# Minibinder edits against bacterial 3-oxoacyl-[acyl-carrier-protein] reductase

Target reductase: MLVNNAGIPGGGPFRTLGADDIERVVRVNLLGVMLGTHVFLPMMLERRRGHIVNVASLAGRFATPGEAVYAATKHAVVAFSESLYHELRPSGILVTAVNPGFTRTEGFPQVGIPRPLVMRPERVARVIVDVVRRDRAPEVSVPRTLAAAQVFRVLTPPLYRWGVGRLAASVGRRHASPRPLAG

Starting binder: SNMLKILEKLPPEAREKIDDSDDDDDDRPFVKLSAVDEEDGIRIEVDGEIDDDGEPKIVIDYVPV

In silico complex, binder last:
């Protein structure tokens, strides 16, 4: 198996990001996954077996204020993983995007996120092991209740948008008061 | 890119920093690398082991510095 665990934080509201910040987040979070796959895929093709696990995020399926670039990279990781899953199945290779919820890790502060929504890195690691053991592909959410939240997005869009707005207010306190945009 | 140059050296450079665990465990390290990509401000960490079935297990971590 290959695990591509590429992710650095997106740095806050888009208006506050320098071009170098944008480029760095895209290079690490997206290009890092693609290049890790590029380097090790020939070995798996030669063996005609393997399982690539790409660590995406809740931001791979949801987008909230303050994470525009980060969410873009994680959506791209999900799409990349699904496309490769279909392409590589005939070669005996599985590809899975894992979407962890809010996880407390070094370099990834979870400021402004309710504590019941923050999960331990050990749980993510156990899910990755289970994904490989059970051949789960092309996408797995952690916790699995995040997949249920996607159902609410489709079936009750106003409630979903309201819930995202409440979460965004919590995150926004971390980035100081937003200034009104000129019209 | 610096990231690609670091990653492409992994298969030939696999033995540089193998930790000596004194266990008689059949999981054997075959690659262990920690390299700084100064342009991106990250440390690239690669840990690869071969399990009892001869299957490679590779984890690539990109850690901010």
């Amino acid at each position: 198996m290959l695990v591509n665990n590429a992710g650095i934080p997106g740095g806050g509201p888009f208006r506050t990001l320098g071009a170098d910040d944008i480029e760095r987040v895209v290079r690490v979070n997206l290009l890092g996954v693609m290049l890790g796959t590029h380097v090790f895929l020939p070995m798996m093709l030669e063996r005609r077996r393997g399982h690539i696990v790409n660590v995406a995020s809740l931001a791979g399926r949801f987008a909230t204020p303050g994470e525009a670039v980060y969410a873009a990279t994680k959506h791209a990781v999900v799409a990349f993983s699904e496309s490769l899953y279909h392409e590589l199945r005939p070669s005996g290779i599985l590809v899975t995007a894992v979407n962890p919820g809010f996880t407390r890790t070094e370099g990834f502060p979870q400021v402004g996120i309710p504590r019941p929504l923050v999960m331990r890195p050990e749980r993510v690691a156990r899910v990755i092991v289970d994904v490989v053991r059970r051949d789960r592909a092309p996408e797995v959410s952690v916790p699995r209740t995040l997949a249920a939240a996607q159902v609410f997005r489709v079936l009750t869009p106003p409630l979903y948008r309201w819930g995202v707005g409440r979460l965004a207010a919590s995150v926004g306190r971390r980035h100081a008061s937003p200034r009104p945009l000129a019209g | 890119s610096n990231m690609l140059k670091i990653l492409e050296k992994l298969p030939p450079e696999a033995r540089e920093k193998i930790d000596d665990s004194d266990d008689d465990d059949d999981d054997r390290p075959f690659v262990k690398l920690s390299a700084v990509d100064e342009e991106d401000g990250i440390r690239i960490e690669v840990d690869g082991e071969i399990d009892d079935d001869g299957e490679p297990k590779i984890v690539i971590d990109y850690v901010p510095v």

All structures here are models, and their effects on binding are predictions that no experiment has tested.

## K57N + Y62F

This variant ranks better than the starting design and becomes the incumbent. On the binder's third strand, Asn57 rests against target Met1 as lysine did. Phe62 keeps its backbone pairing with target Asn5 and its packing on Ala6, Val28 and Gly32, but loses tyrosine's hydrogen bond to the Gly32 backbone. A plain ring may suit this nonpolar patch, though either edit could be responsible.

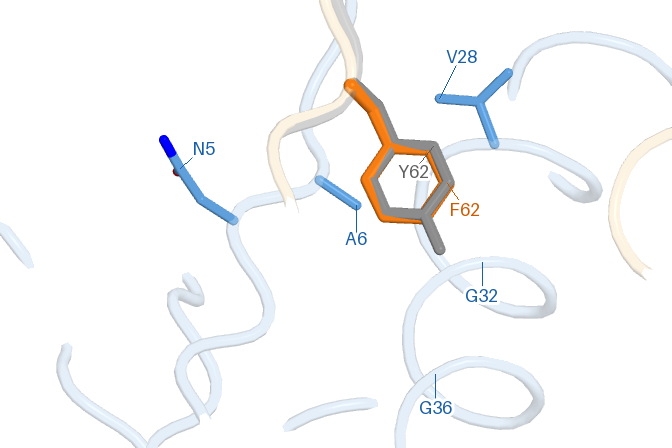
Y62F beside target Asn5, Ala6, Val28 and Gly32, with the old side chain gray, the new one orange and target residues blue. These views use one predicted model apiece and draw its polar contacts as dashes; a bond that most other predictions lack is treated as absent in the text.

## I60T + F62Y

The pair ranks far worse, and the model cannot place the binder reliably. Binder Ile60 had paired with the backbone of target Val3 and Asn5 while packing on Leu2, Gly36 and Phe40. Since the starting design accommodates Tyr62, the smaller, polar threonine is the likelier cause.

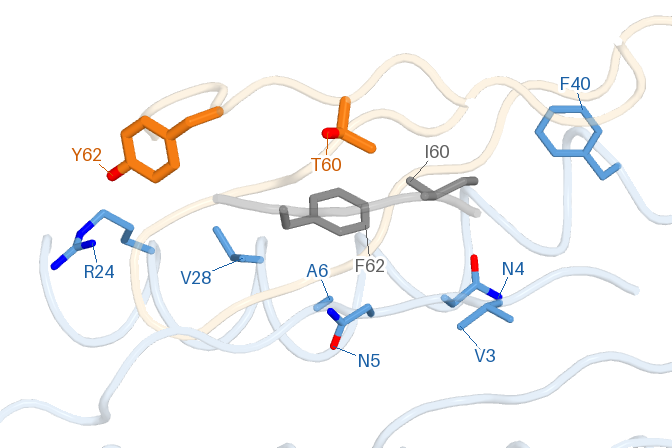
I60T + F62Y overlaid on the earlier design's pose, near target Val3, Asn5, Val28 and Phe40.

## E39L + V46A + V59I + D61R

These edits are predicted to impair binding severely, leaving no dependable pose. In the incumbent, loop residue Glu39 forms a salt bridge with target Arg27, while strand residues Val46, Val59 and Asp61 meet target Phe40, Val3 and Asn5, respectively. The damage cannot be traced to one edit.

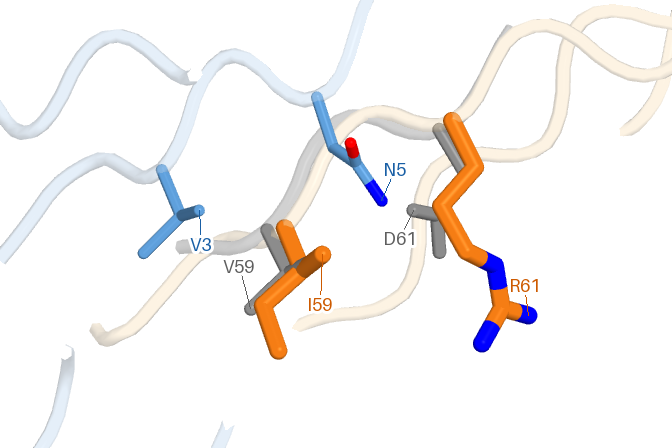
D61R and V59I beside target Val3 and Asn5.

## E55K + I60M

This variant is inferior by the score. Binder Lys55 loses glutamate's salt bridges to target Arg47 and Arg49, which would be expected to repel it. Met60 preserves the strand pairing and the packing on target Gly36 and Phe40, but lets go of Leu2. Both losses may contribute.

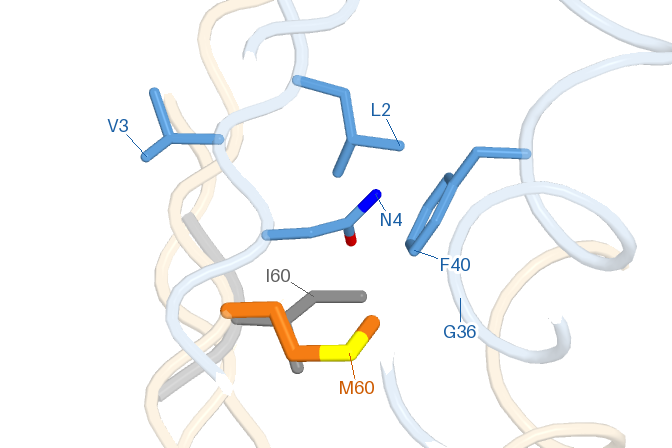
I60M among target Leu2, Val3, Gly36 and Phe40.

## P11K + D19A + E55D + D61N

The modelled interface improves, and all four edits are carried forward. In the binder's helix, Lys11 packs on target Val39 and Phe40 and hydrogen-bonds to the Val39 backbone, where proline had no lasting contact. Asp55 retains the salt bridges to target Arg47 and Arg49, Asn61 retains the hydrogen bond to Asn5, and Ala19 stays clear. Binder Arg15 also gains a salt bridge to target Glu46. Lys11 is a plausible contributor, but is not tested alone.

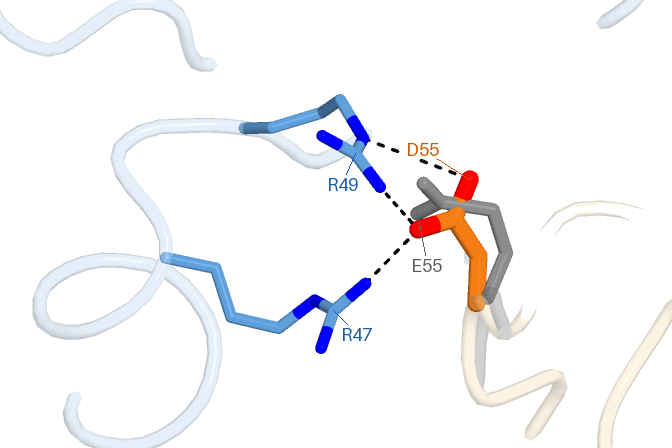
E55D beside target Arg47 and Arg49.

## K11V + P56W

The ranking is essentially unchanged, so the incumbent stays. Binder Val11 holds target Val39 but gives up the hydrogen bond and the Phe40 contact. Trp56 keeps proline's backbone bond to target Met1 and its packing on Met43, though not on Arg47. These losses appear tolerable in combination.

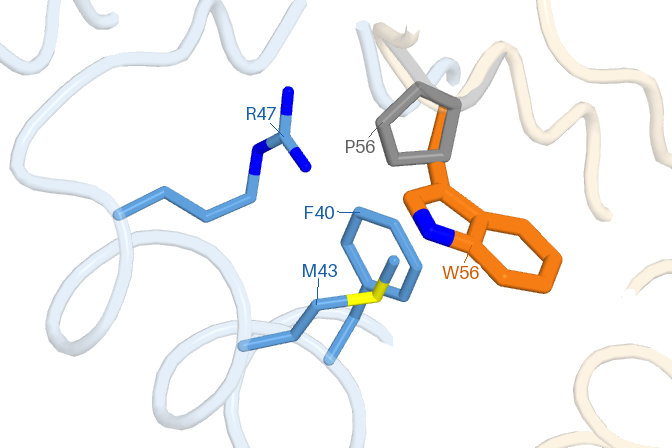
P56W near target Phe40, Met43 and Arg47.

## I42Y + P56E

Here binding is predicted to diminish sharply. Tyr42, on the binder's second strand, meets target Val28 as isoleucine did. Glu56 gains a salt bridge to target Arg47 but stops packing on it and on Met43, and binder Gly54 loses its backbone bond to Arg47. The charge pair may be a poor trade for nonpolar packing, or tyrosine may fit badly.

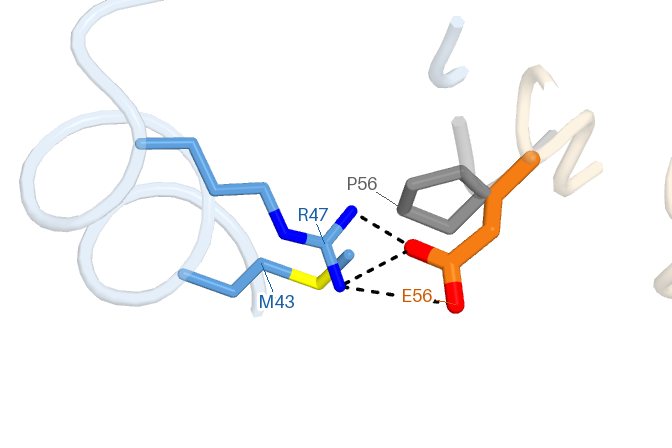
P56E beside target Met43 and Arg47.

## R15V + N61T

This pair ranks level with the incumbent and is not kept. In the binder's helix, Val15 gives up the salt bridge to target Glu46 and only grazes Met43. Thr61 loses the hydrogen bond to target Asn5. Neither polar contact seems essential.

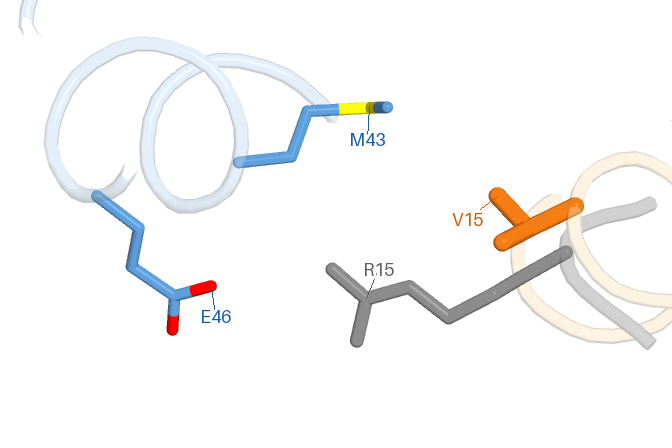
R15V near target Met43 and Glu46.

## K5R + E16A

The score hardly moves, and the incumbent stands. Neither of these binder helix positions makes lasting contact with the target before or after editing, consistent with the neutral result.

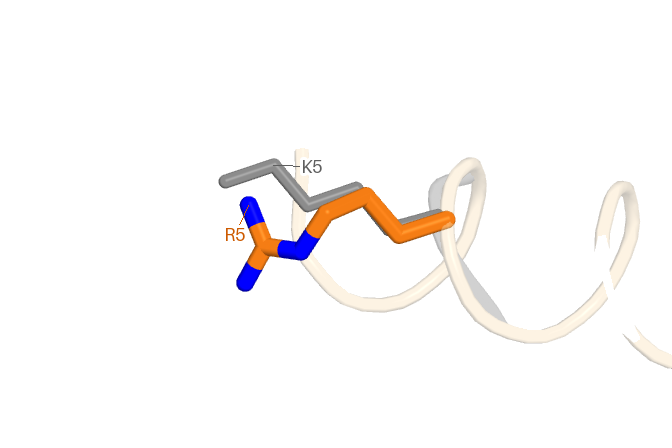
K5R, with no target residue close enough to draw.

## R15V + D25G

This variant is superior by the score and becomes the incumbent. Binder Val15 now packs on target Met43, replacing the Glu46 salt bridge with a nonpolar contact. Loop position 25 stays away from the target. R15V gave no gain alongside N61T, so the benefit could come from the glycine, from retaining Asn61, or from the combination.

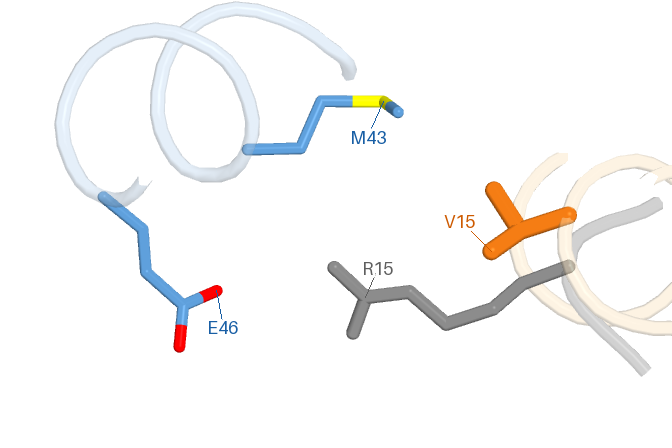
R15V next to target Met43 and Glu46.

## V15F + V46F + N57L + N61T

The modelled interface deteriorates greatly. Binder Phe15 and Leu57 still meet target Met43 and Met1, Phe46 packs on Phe40, and Thr61 touches Asn5 without a hydrogen bond. Elsewhere, binder Leu7 loses target Val39 and binder Ile60 loses Gly36. The added bulk may displace existing packing.

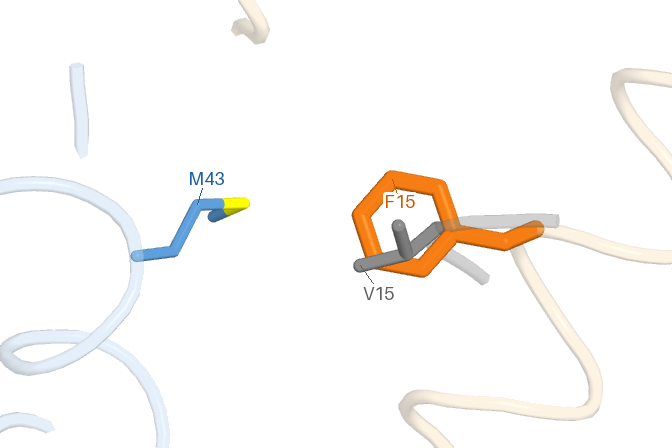
V15F beside target Met43.

## I18V + D22K

The variant ranks worse. Neither binder position, 18 in the helix or 22 in a loop, holds the target before or after. Binder Val15 slips off target Met43, suggesting an indirect effect, but the contacts offer little explanation.

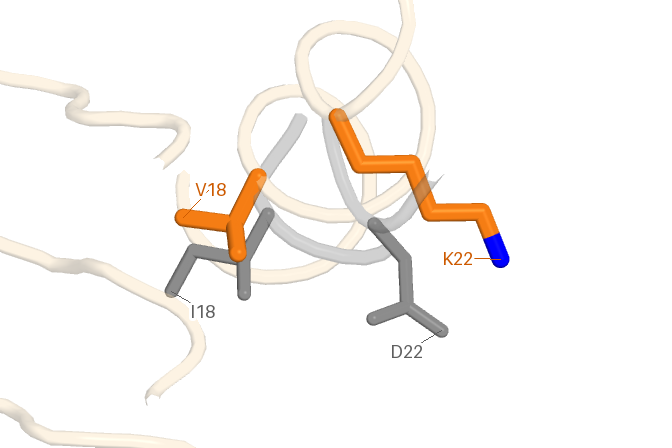
I18V + D22K, with no target residue near enough to show.

## L7K + E8R + P56S + I58N

A large drop in binding is predicted, with no trustworthy pose. In the incumbent's helix, Leu7 covers target Leu35 and Val39, which Glu8 only brushes. On its third strand, Pro56 packs on target Met43 and Ile58 on Leu2 and Phe40. Putting polar side chains against these hydrophobic surfaces probably undermines both helix and strand contacts.

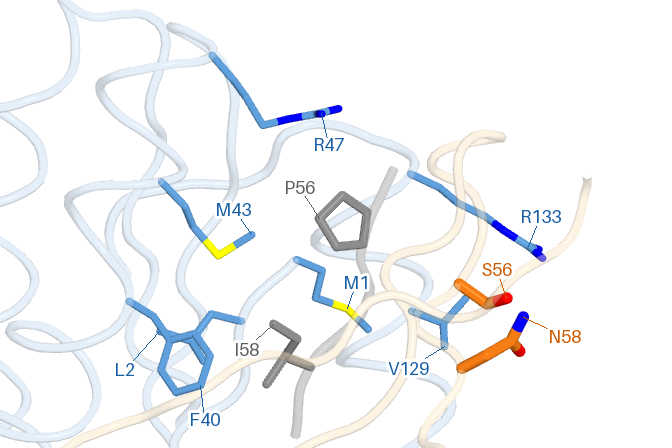
I58N and P56S superimposed on the earlier design's pose, near target Met1, Leu2, Phe40, Met43 and Arg47.

## E39I + N57G

These edits are predicted to impair binding. Binder Ile39 loses glutamate's already marginal contact with target Arg27, and Gly57 has no side chain to pack on Met1. Binder Leu7 also parts from target Val39. Glycine's flexibility may loosen the pairing strand.

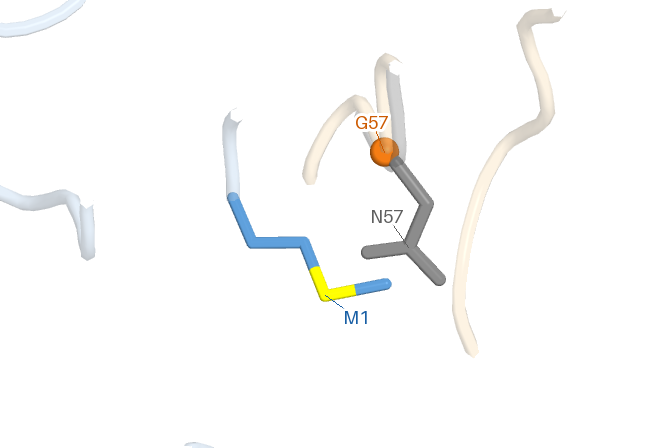
N57G beside target Met1.

## G48Y

This edit is predicted to boost binding and is carried forward. On the binder's second strand, Tyr48 reaches target Met43, which glycine did not engage and binder Val15 now leaves. Binder Gly54 and Pro56 regain their contacts with target Arg47. Aromatic rings pack well on methionine, a likely reason for a gain that belongs to this edit alone.

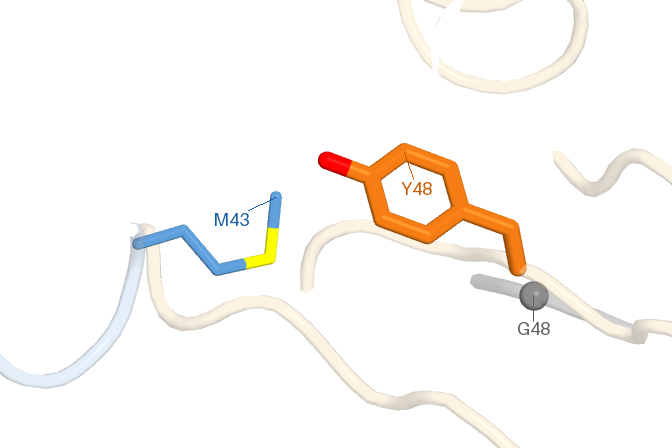
G48Y beside target Met43.

## L4F + L7A

The pair is far inferior by the score. Both binder leucines had packed on target Leu35, and Leu7 on Val39 too. Phe4 finds no stable contact, Ala7 scarcely reaches Val39, and binder Lys11 loses its hold on that residue. The helix seems to need side chains of about leucine's size and shape in this region.

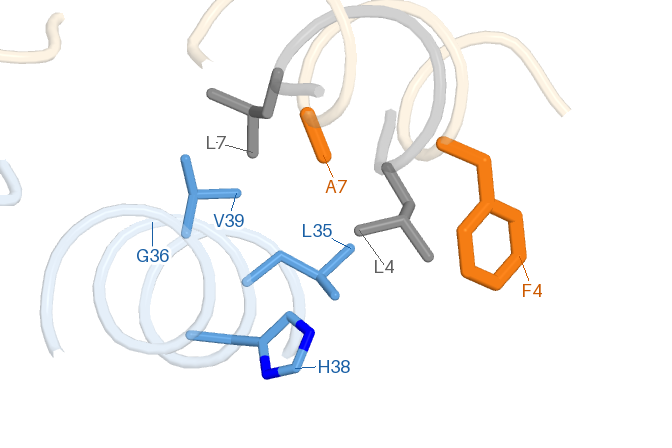
L4F + L7A near target Leu35, Gly36, His38 and Val39.

## G41D

Predicted binding is about the same, and the edit is not kept. On the binder's second strand, Asp41 makes a backbone hydrogen bond to target Arg24, which glycine barely approached, while binder Pro56 stops packing on target Arg47. The added bond brings no net benefit.

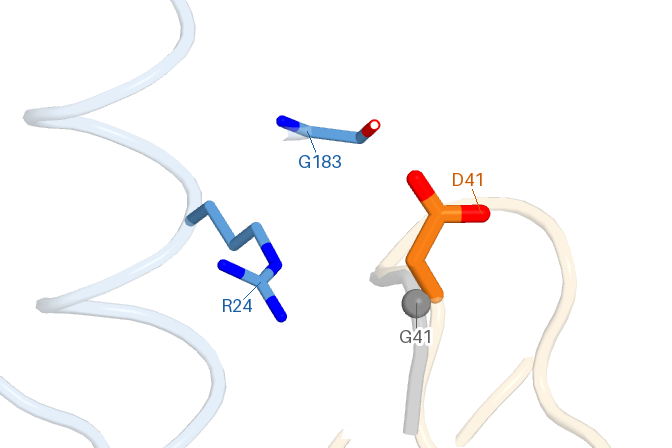
G41D near target Arg24 and Gly183.

## What the target favors

The best design is the G48Y variant, which has a confidently modelled interface and ranks far better than the start. It carries P11K + R15V + D19A + D25G + G48Y + E55D + K57N + D61N + Y62F.

Final binder: SNMLKILEKLKPEAVEKIADSDDDGDDRPFVKLSAVDEEDGIRIEVDYEIDDDGDPNIVINFVPV

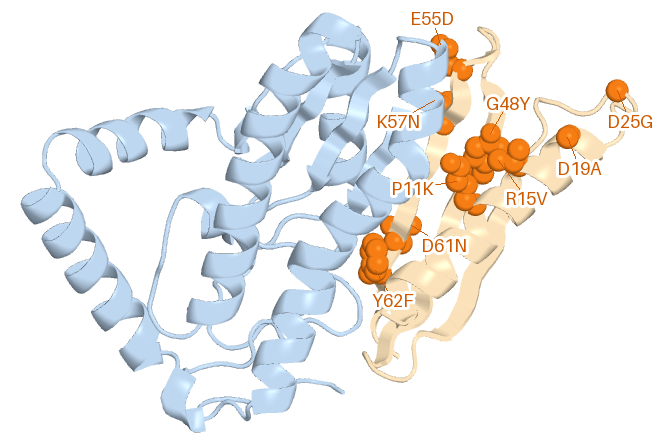
The final complex, with the target pale blue, the binder pale orange and side chains that differ from the start as orange spheres.

The predictions favor a binder strand that pairs with the backbone of target Met1, Val3 and Asn5 and presents hydrophobic side chains: Ile58 and Ile60 toward target Leu2 and Phe40, and Phe62 toward Ala6, Val28 and Gly32. Alongside it, binder Met3, Leu4 and Leu7 supply aliphatic cover for the target helix from Val28 to Val39.

Around this core, the models favor an aromatic ring at binder position 48 against target Met43, and an acid at 55 facing target Arg47 and Arg49. Binder Asp40 similarly meets target Arg27, though it is never varied. Binder positions 11, 15 and 61 appear more tolerant.

Although the evidence comes from combined edits, the predictions argue against polar residues at binder positions 7, 58 and 60, alanine at 7, a positive charge at 55, glycine at 57, and several bulky additions at once. An extra salt bridge or hydrogen bond does not by itself improve predicted binding, particularly when packing is lost with it.